The surface this nanobody covers is a largely helical patch, mixing hydrophobic and charged side chains, on a CopG family transcriptional regulator from Gammaproteobacteria. All structures and binding outcomes here are computed, not measured.

Target: MPNKTKVSFAVPTNLKNELQEHVIKDGYGLRGKSKWISEAVESLFEYNEFLELISYSDEMYGFDQIETAVLDYSLKHKLDKAVVEIRKEFPTLEGVKSRIMRTAVLQRILRS

Starting binder: EVQLVESGGGLVQAGGSLRLSCVASGINPRLNAMAWYRQPPGNERDWVATILGKLLEYADSVKGRFTVSRDNAKNTLYLQMNSLEPEDTATYYCWDLLRSIWGQGTLVTVSS

Numbering runs sequentially along each chain rather than following an antibody scheme. Every mutation is in the binder and is made on the current lead, initially the starting design. CDR1 lies by target E59, CDR2 by target Y56 and L110, and CDR3 by target E18 and L106.

Round 1. A33 in CDR1 grazes target L106 and L110, while L52 in CDR2 packs against both and Q107. Does the binder gain or lose affinity with A to D at position 33 and L to F at position 52?

Prediction: It loses a great deal. No reliable binding pose emerges. A charge beside two leucines may be costly, but the mutations cannot be separated.

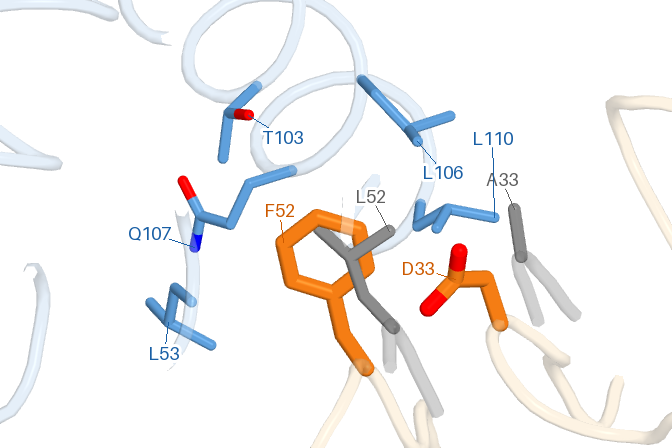
L to F at position 52 and A to D at position 33 near target L106, Q107 and L110, with old side chains gray, new ones orange and target residues blue. Dashes in these pictures mark polar contacts in a single prediction; the text goes by what most predictions agree on, which may be fewer bonds.

Round 2. E57 in CDR2 hydrogen-bonds to target Q107 and forms a salt bridge with R111. How does E to R at position 57, with A to Y at position 33 beside the target leucines, change affinity?

Prediction: It probably lowers it sharply. The model finds no convincing complex. Tyrosine may crowd the interface, and arginine may repel target R111.

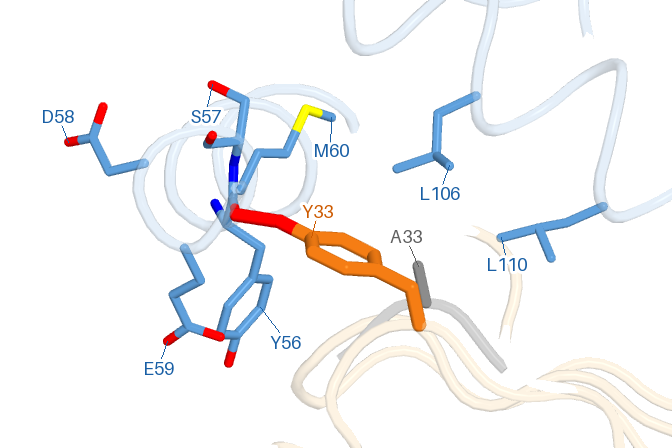
A to Y at position 33 near target Y56, L106 and L110.

Round 3. N32 hydrogen-bonds to target E59, and L97 in CDR3 rests on target E18, L106, I109 and L110. Is binding better with N to Q at position 32 and L to Y at position 97?

Prediction: No, far worse. The pose is uncertain, so contacts offer no explanation, though both replacements need more room.

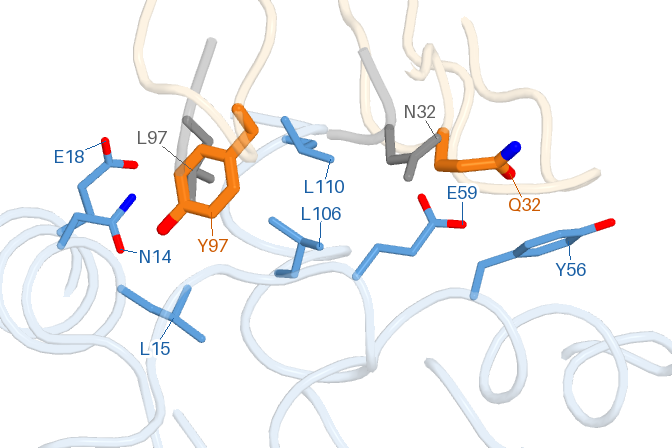
L to Y at position 97 and N to Q at position 32 near target E18, E59 and L106.

Round 4. I51 only brushes target L110, while E57 pairs with target R111. Is affinity gained or lost with I to E at position 51 and E to L at position 57?

Prediction: Neither, and the lead stays. E51 makes no lasting contact, while L57 packs against target Y47 and R111. Hydrophobic contact may make up for the lost salt bridge.

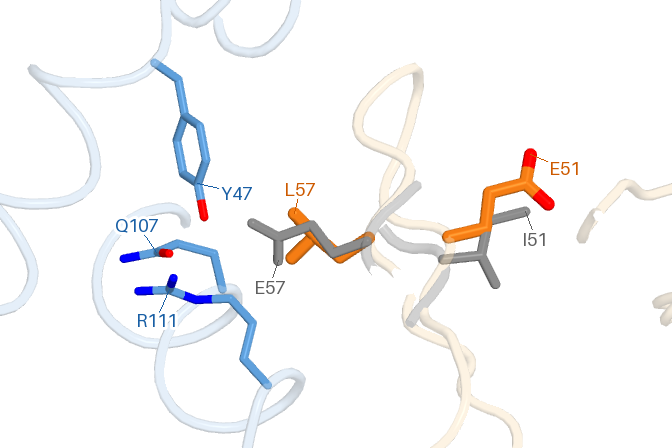
E to L at position 57 and I to E at position 51 near target Y47, Q107 and R111.

Round 5. R30 forms a salt bridge with target E59 and touches Y61; L52 lies on target L106, Q107 and L110. How do R to Y at position 30 and L to I at position 52 change affinity?

Prediction: They probably lower it. I52 keeps the same neighbours, but Y30 retains only target Y61, making the missing salt bridge a plausible cause.

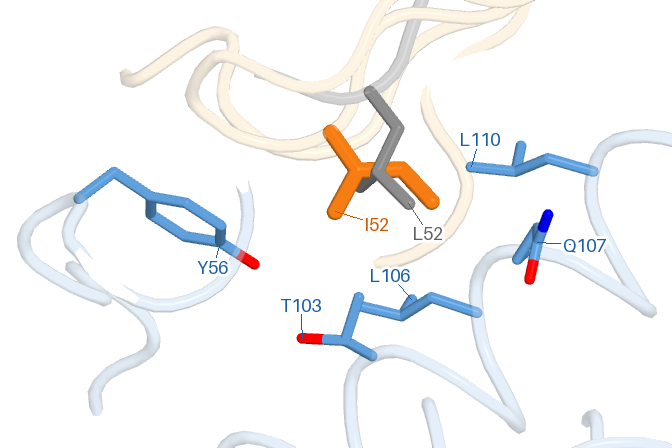
L to I at position 52 near target L106, Q107 and L110.

Round 6. T50 packs against target L110 and hydrogen-bonds to its backbone, and K54 leans on target Y56. Does the binder bind better with T to G at position 50 and K to R at position 54?

Prediction: Yes, far better, and this becomes the current lead. G50 hardly reaches target L110, R54 meets the acidic target E52, and binder L52 and L98 gain contacts. Removing a side chain may let the surfaces settle together, though either mutation could be responsible.

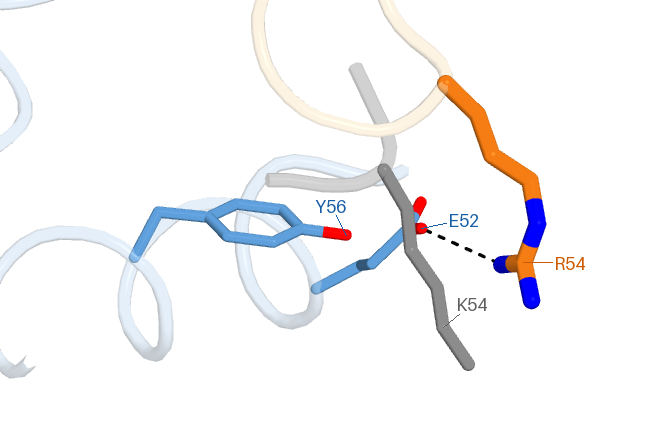
K to R at position 54 near target E52 and Y56.

Round 7. L52 now touches target L53, Y56, Q107 and L110, and E57 still pairs with target R111. Does affinity rise or fall with L to F at position 52 and E to W at position 57?

Prediction: It rises greatly, and both mutations join the lead. F52 adds target T103 and L106, W57 covers target Y47, L110 and R111, and binder R99 gains a salt bridge with target E59. The rings likely bury more hydrophobic surface. Round 1's loss may therefore reflect D33 or the earlier background.

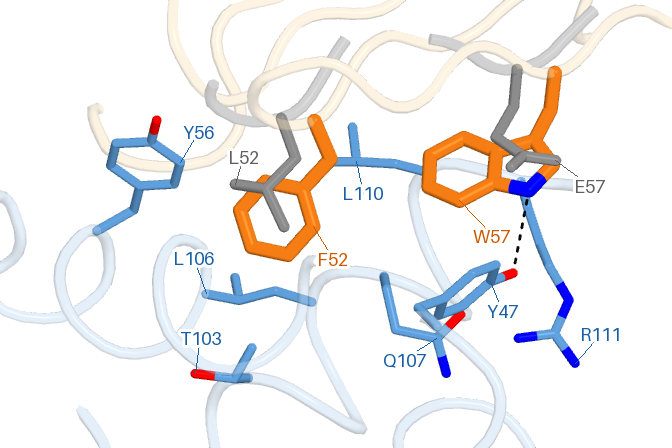
L to F at position 52 and E to W at position 57 near target Y47, Y56, L110 and R111.

Round 8. R30 pairs with target E59, and G50 sits just off target L110. What do R to K at position 30 and G to D at position 50 do to affinity?

Prediction: They probably reduce it greatly. No dependable pose forms. Lysine preserves the charge, so aspartate pressed against a leucine is the likelier problem.

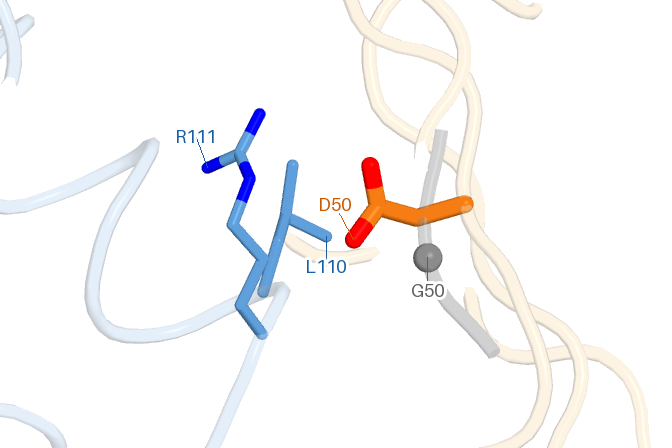
G to D at position 50 near target L110 and R111.

Round 9. F52 spans target L53, Y56 and the helix around L106; L97 packs on that helix and hydrogen-bonds through its backbone to target N14. Does binding improve with F to D at position 52 and L to A at position 97?

Prediction: No, it is much worse. D52 hydrogen-bonds to target Q107 but otherwise keeps only L110, and A97 scarcely reaches the helix. Both probably leave hydrophobic surface uncovered.

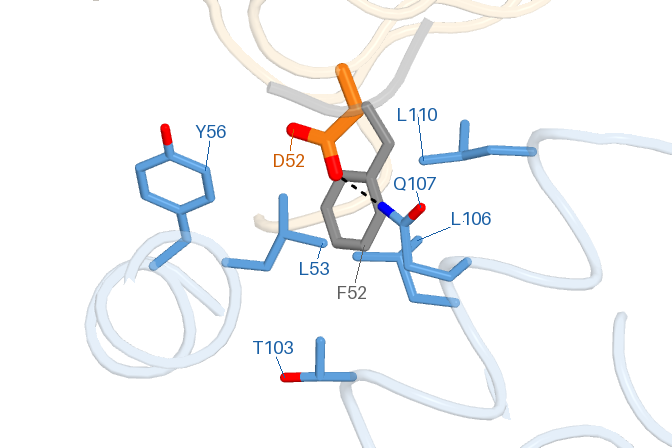
F to D at position 52 near target L53, Y56, Q107 and L110.

Round 10. Near F52 and its hydrophobic patch, R54 forms a salt bridge with target E52. Is affinity gained or lost with F to D at position 52 and R to K at position 54?

Prediction: Much is lost. K54 preserves the bridge, while D52 touches only target L106 and L110, which points toward the missing ring.

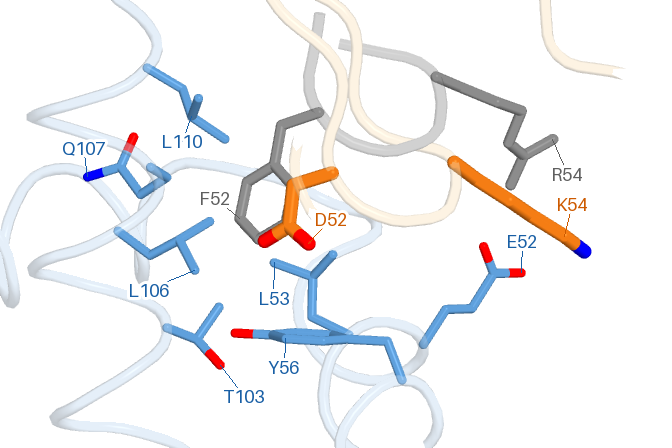
F to D at position 52 and R to K at position 54 near target E52, Y56 and L110.

Round 11. G53 skims target L53 and Y56, and L98 contacts target Y56, E59, M60 and L106. How do G to S at position 53 and L to V at position 98 affect affinity?

Prediction: They probably lower it. S53 packs against target Y56, but V98 loses both Y56 and L106, suggesting valine is too short.

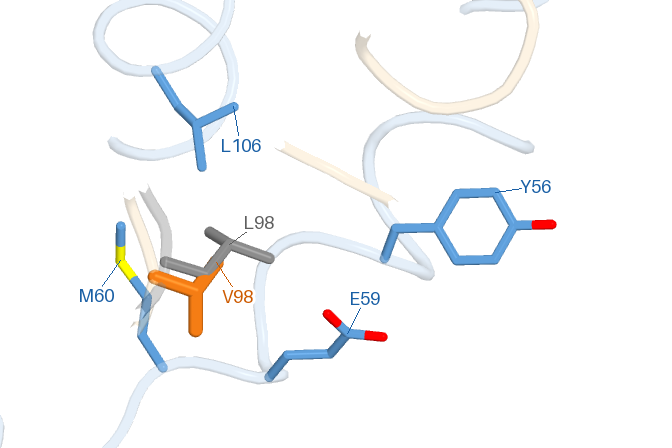
L to V at position 98 near target Y56, E59, M60 and L106.

Round 12. F52 lies between target Y56 and L110, and W95 rests on target E18 and I109. Is binding better with F to Q at position 52 and W to Y at position 95?

Prediction: No, far worse. Q52 hydrogen-bonds to target Q107 and Y95 to target E18, but contacts with the target leucines and I109 disappear. The new bonds apparently cannot replace that packing.

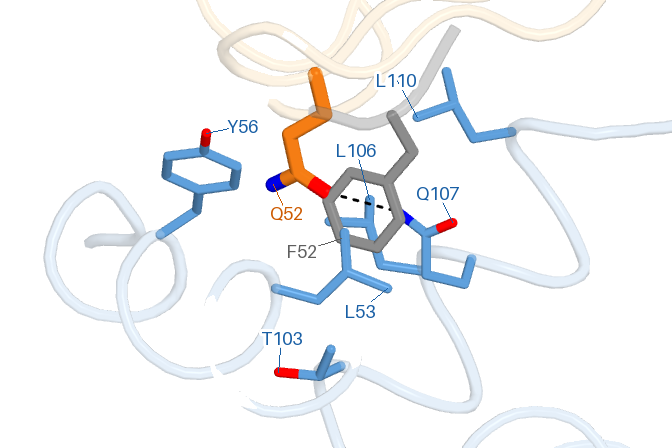
F to Q at position 52 near target Y56, L106, Q107 and L110.

Round 13. G50 grazes target L110, and L97 nestles against target L106, I109 and L110. Does the binder gain or lose affinity with G to A at position 50 and L to Y at position 97?

Prediction: It loses heavily. Y97 keeps those neighbours but drops the backbone bond to target N14. A50 packs against target L110, while binder W47 and W57 stop doing so. Either added bulk could disturb the fit.

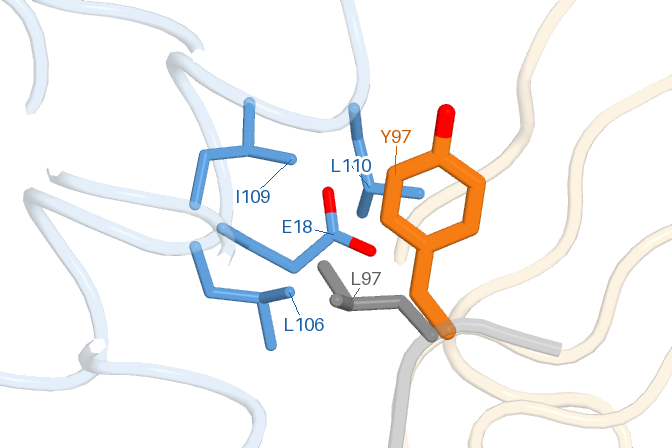
L to Y at position 97 near target L106, I109 and L110.

Round 14. L55 touches target Y47 and E49, and W57 covers target Y47, L110 and R111. How do L to K at position 55 and W to E at position 57 change affinity?

Prediction: They probably lower it sharply. E57 touches only target R111, and K55, though packed against target Y47, L53 and Q107, approaches R111's like charge. Lost coverage and repulsion may both contribute.

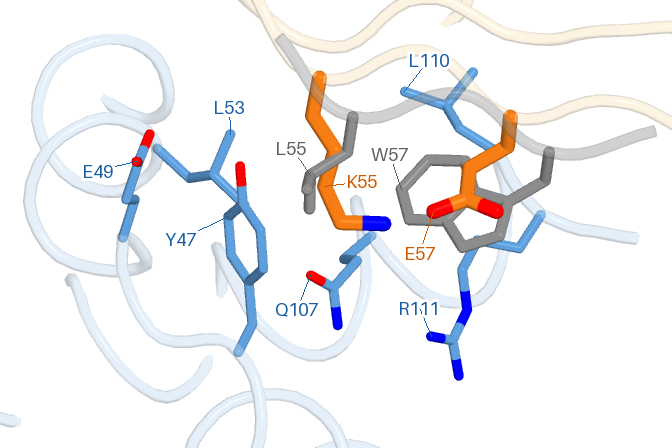
L to K at position 55 and W to E at position 57 near target Y47, L110 and R111.

Round 15. W57 and L97 both touch target L110. Does binding improve with W to E at position 57 and L to I at position 97?

Prediction: No, it is far worse. I97 keeps leucine's contacts and adds target E18, whereas E57 gives up target Y47 and L110. Binder R99 also loses its salt bridge. Removing tryptophan is the likelier cause, though branching at 97 could matter.

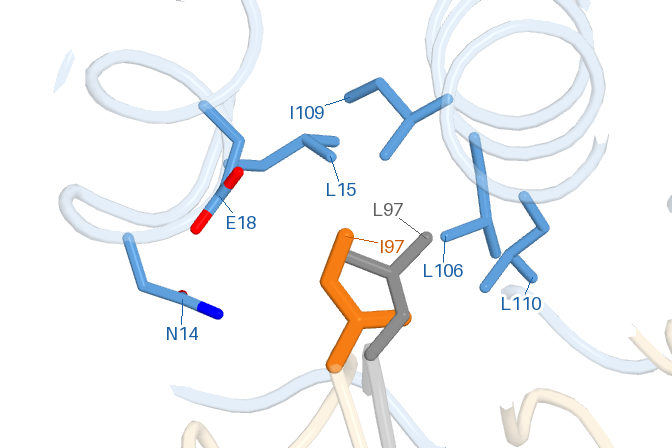
L to I at position 97 near target N14, E18, L106 and I109.

Round 16. G50 lies close to target L110, and L55 against target Y47 and E49. Is affinity gained or lost with G to I at position 50 and L to Y at position 55?

Prediction: A great deal is lost. No trustworthy pose remains. Crowding at 50 would fit the other substitutions there, but tyrosine may contribute.

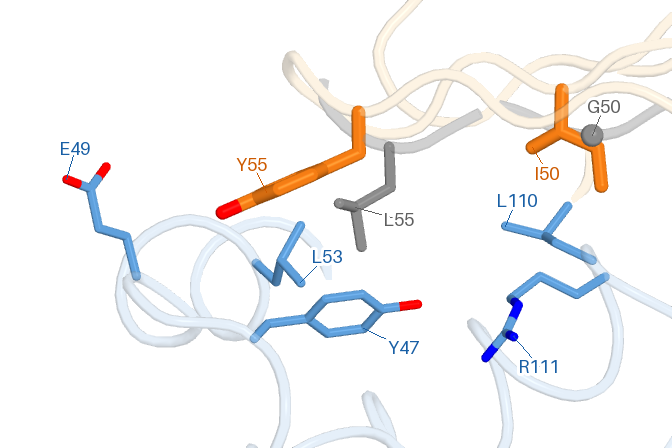
L to Y at position 55 and G to I at position 50 near target Y47, E49 and L110.

Round 17. N32 touches target Y56 and hydrogen-bonds to E59, while L97 packs against target L106, I109 and L110. How do N to S at position 32 and L to Y at position 97 change affinity?

Prediction: They probably lower it greatly. S32 loses the hydrogen bond. Y97 keeps leucine's contacts, but binder W95 leaves target I109. Tyrosine at 97 accompanies a large loss each time, suggesting a poor fit, though it is never tested alone.

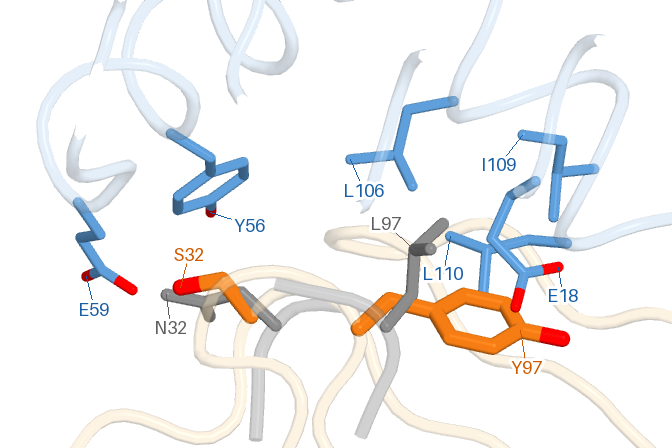
L to Y at position 97 and N to S at position 32 near target Y56, E59 and I109.

The best design overall is the round 7 lead, carrying G50, F52, R54 and W57. It has a confidently modelled interface and is predicted to bind far better than the start.

Final binder: EVQLVESGGGLVQAGGSLRLSCVASGINPRLNAMAWYRQPPGNERDWVAGIFGRLLWYADSVKGRFTVSRDNAKNTLYLQMNSLEPEDTATYYCWDLLRSIWGQGTLVTVSS

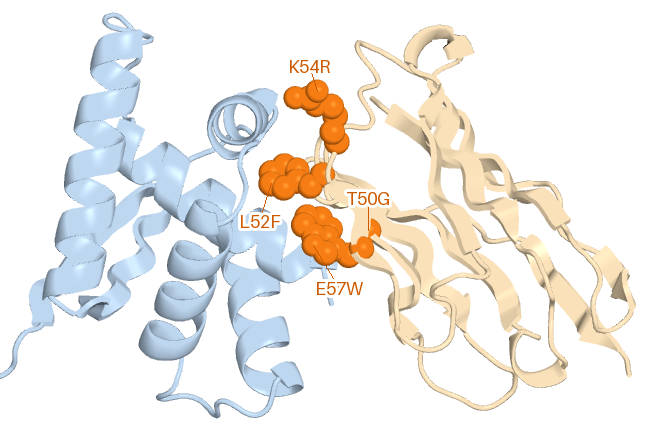
The final complex, with the target pale blue, the binder pale orange and side chains that differ from the start as orange spheres.

For this target, the predictions favor broad hydrophobic coverage around target L106 and L110. In the binder, that means phenylalanine at 52, tryptophan at 57 and 95, and leucine at 55, 97 and 98, with glycine leaving room at 50. Framework W47, never varied, also holds target L110. At the rim, they favor binder R30 and R99 pairing with target E59, N32 hydrogen-bonding to it, and R54 pairing with target E52.

They disfavor polar residues at 52, bulk or charge at 33 and 50, tyrosine at 97, shorter side chains at 97 and 98, and positive charge near target R111. Because the mutations come in pairs, each single-position preference remains an inference.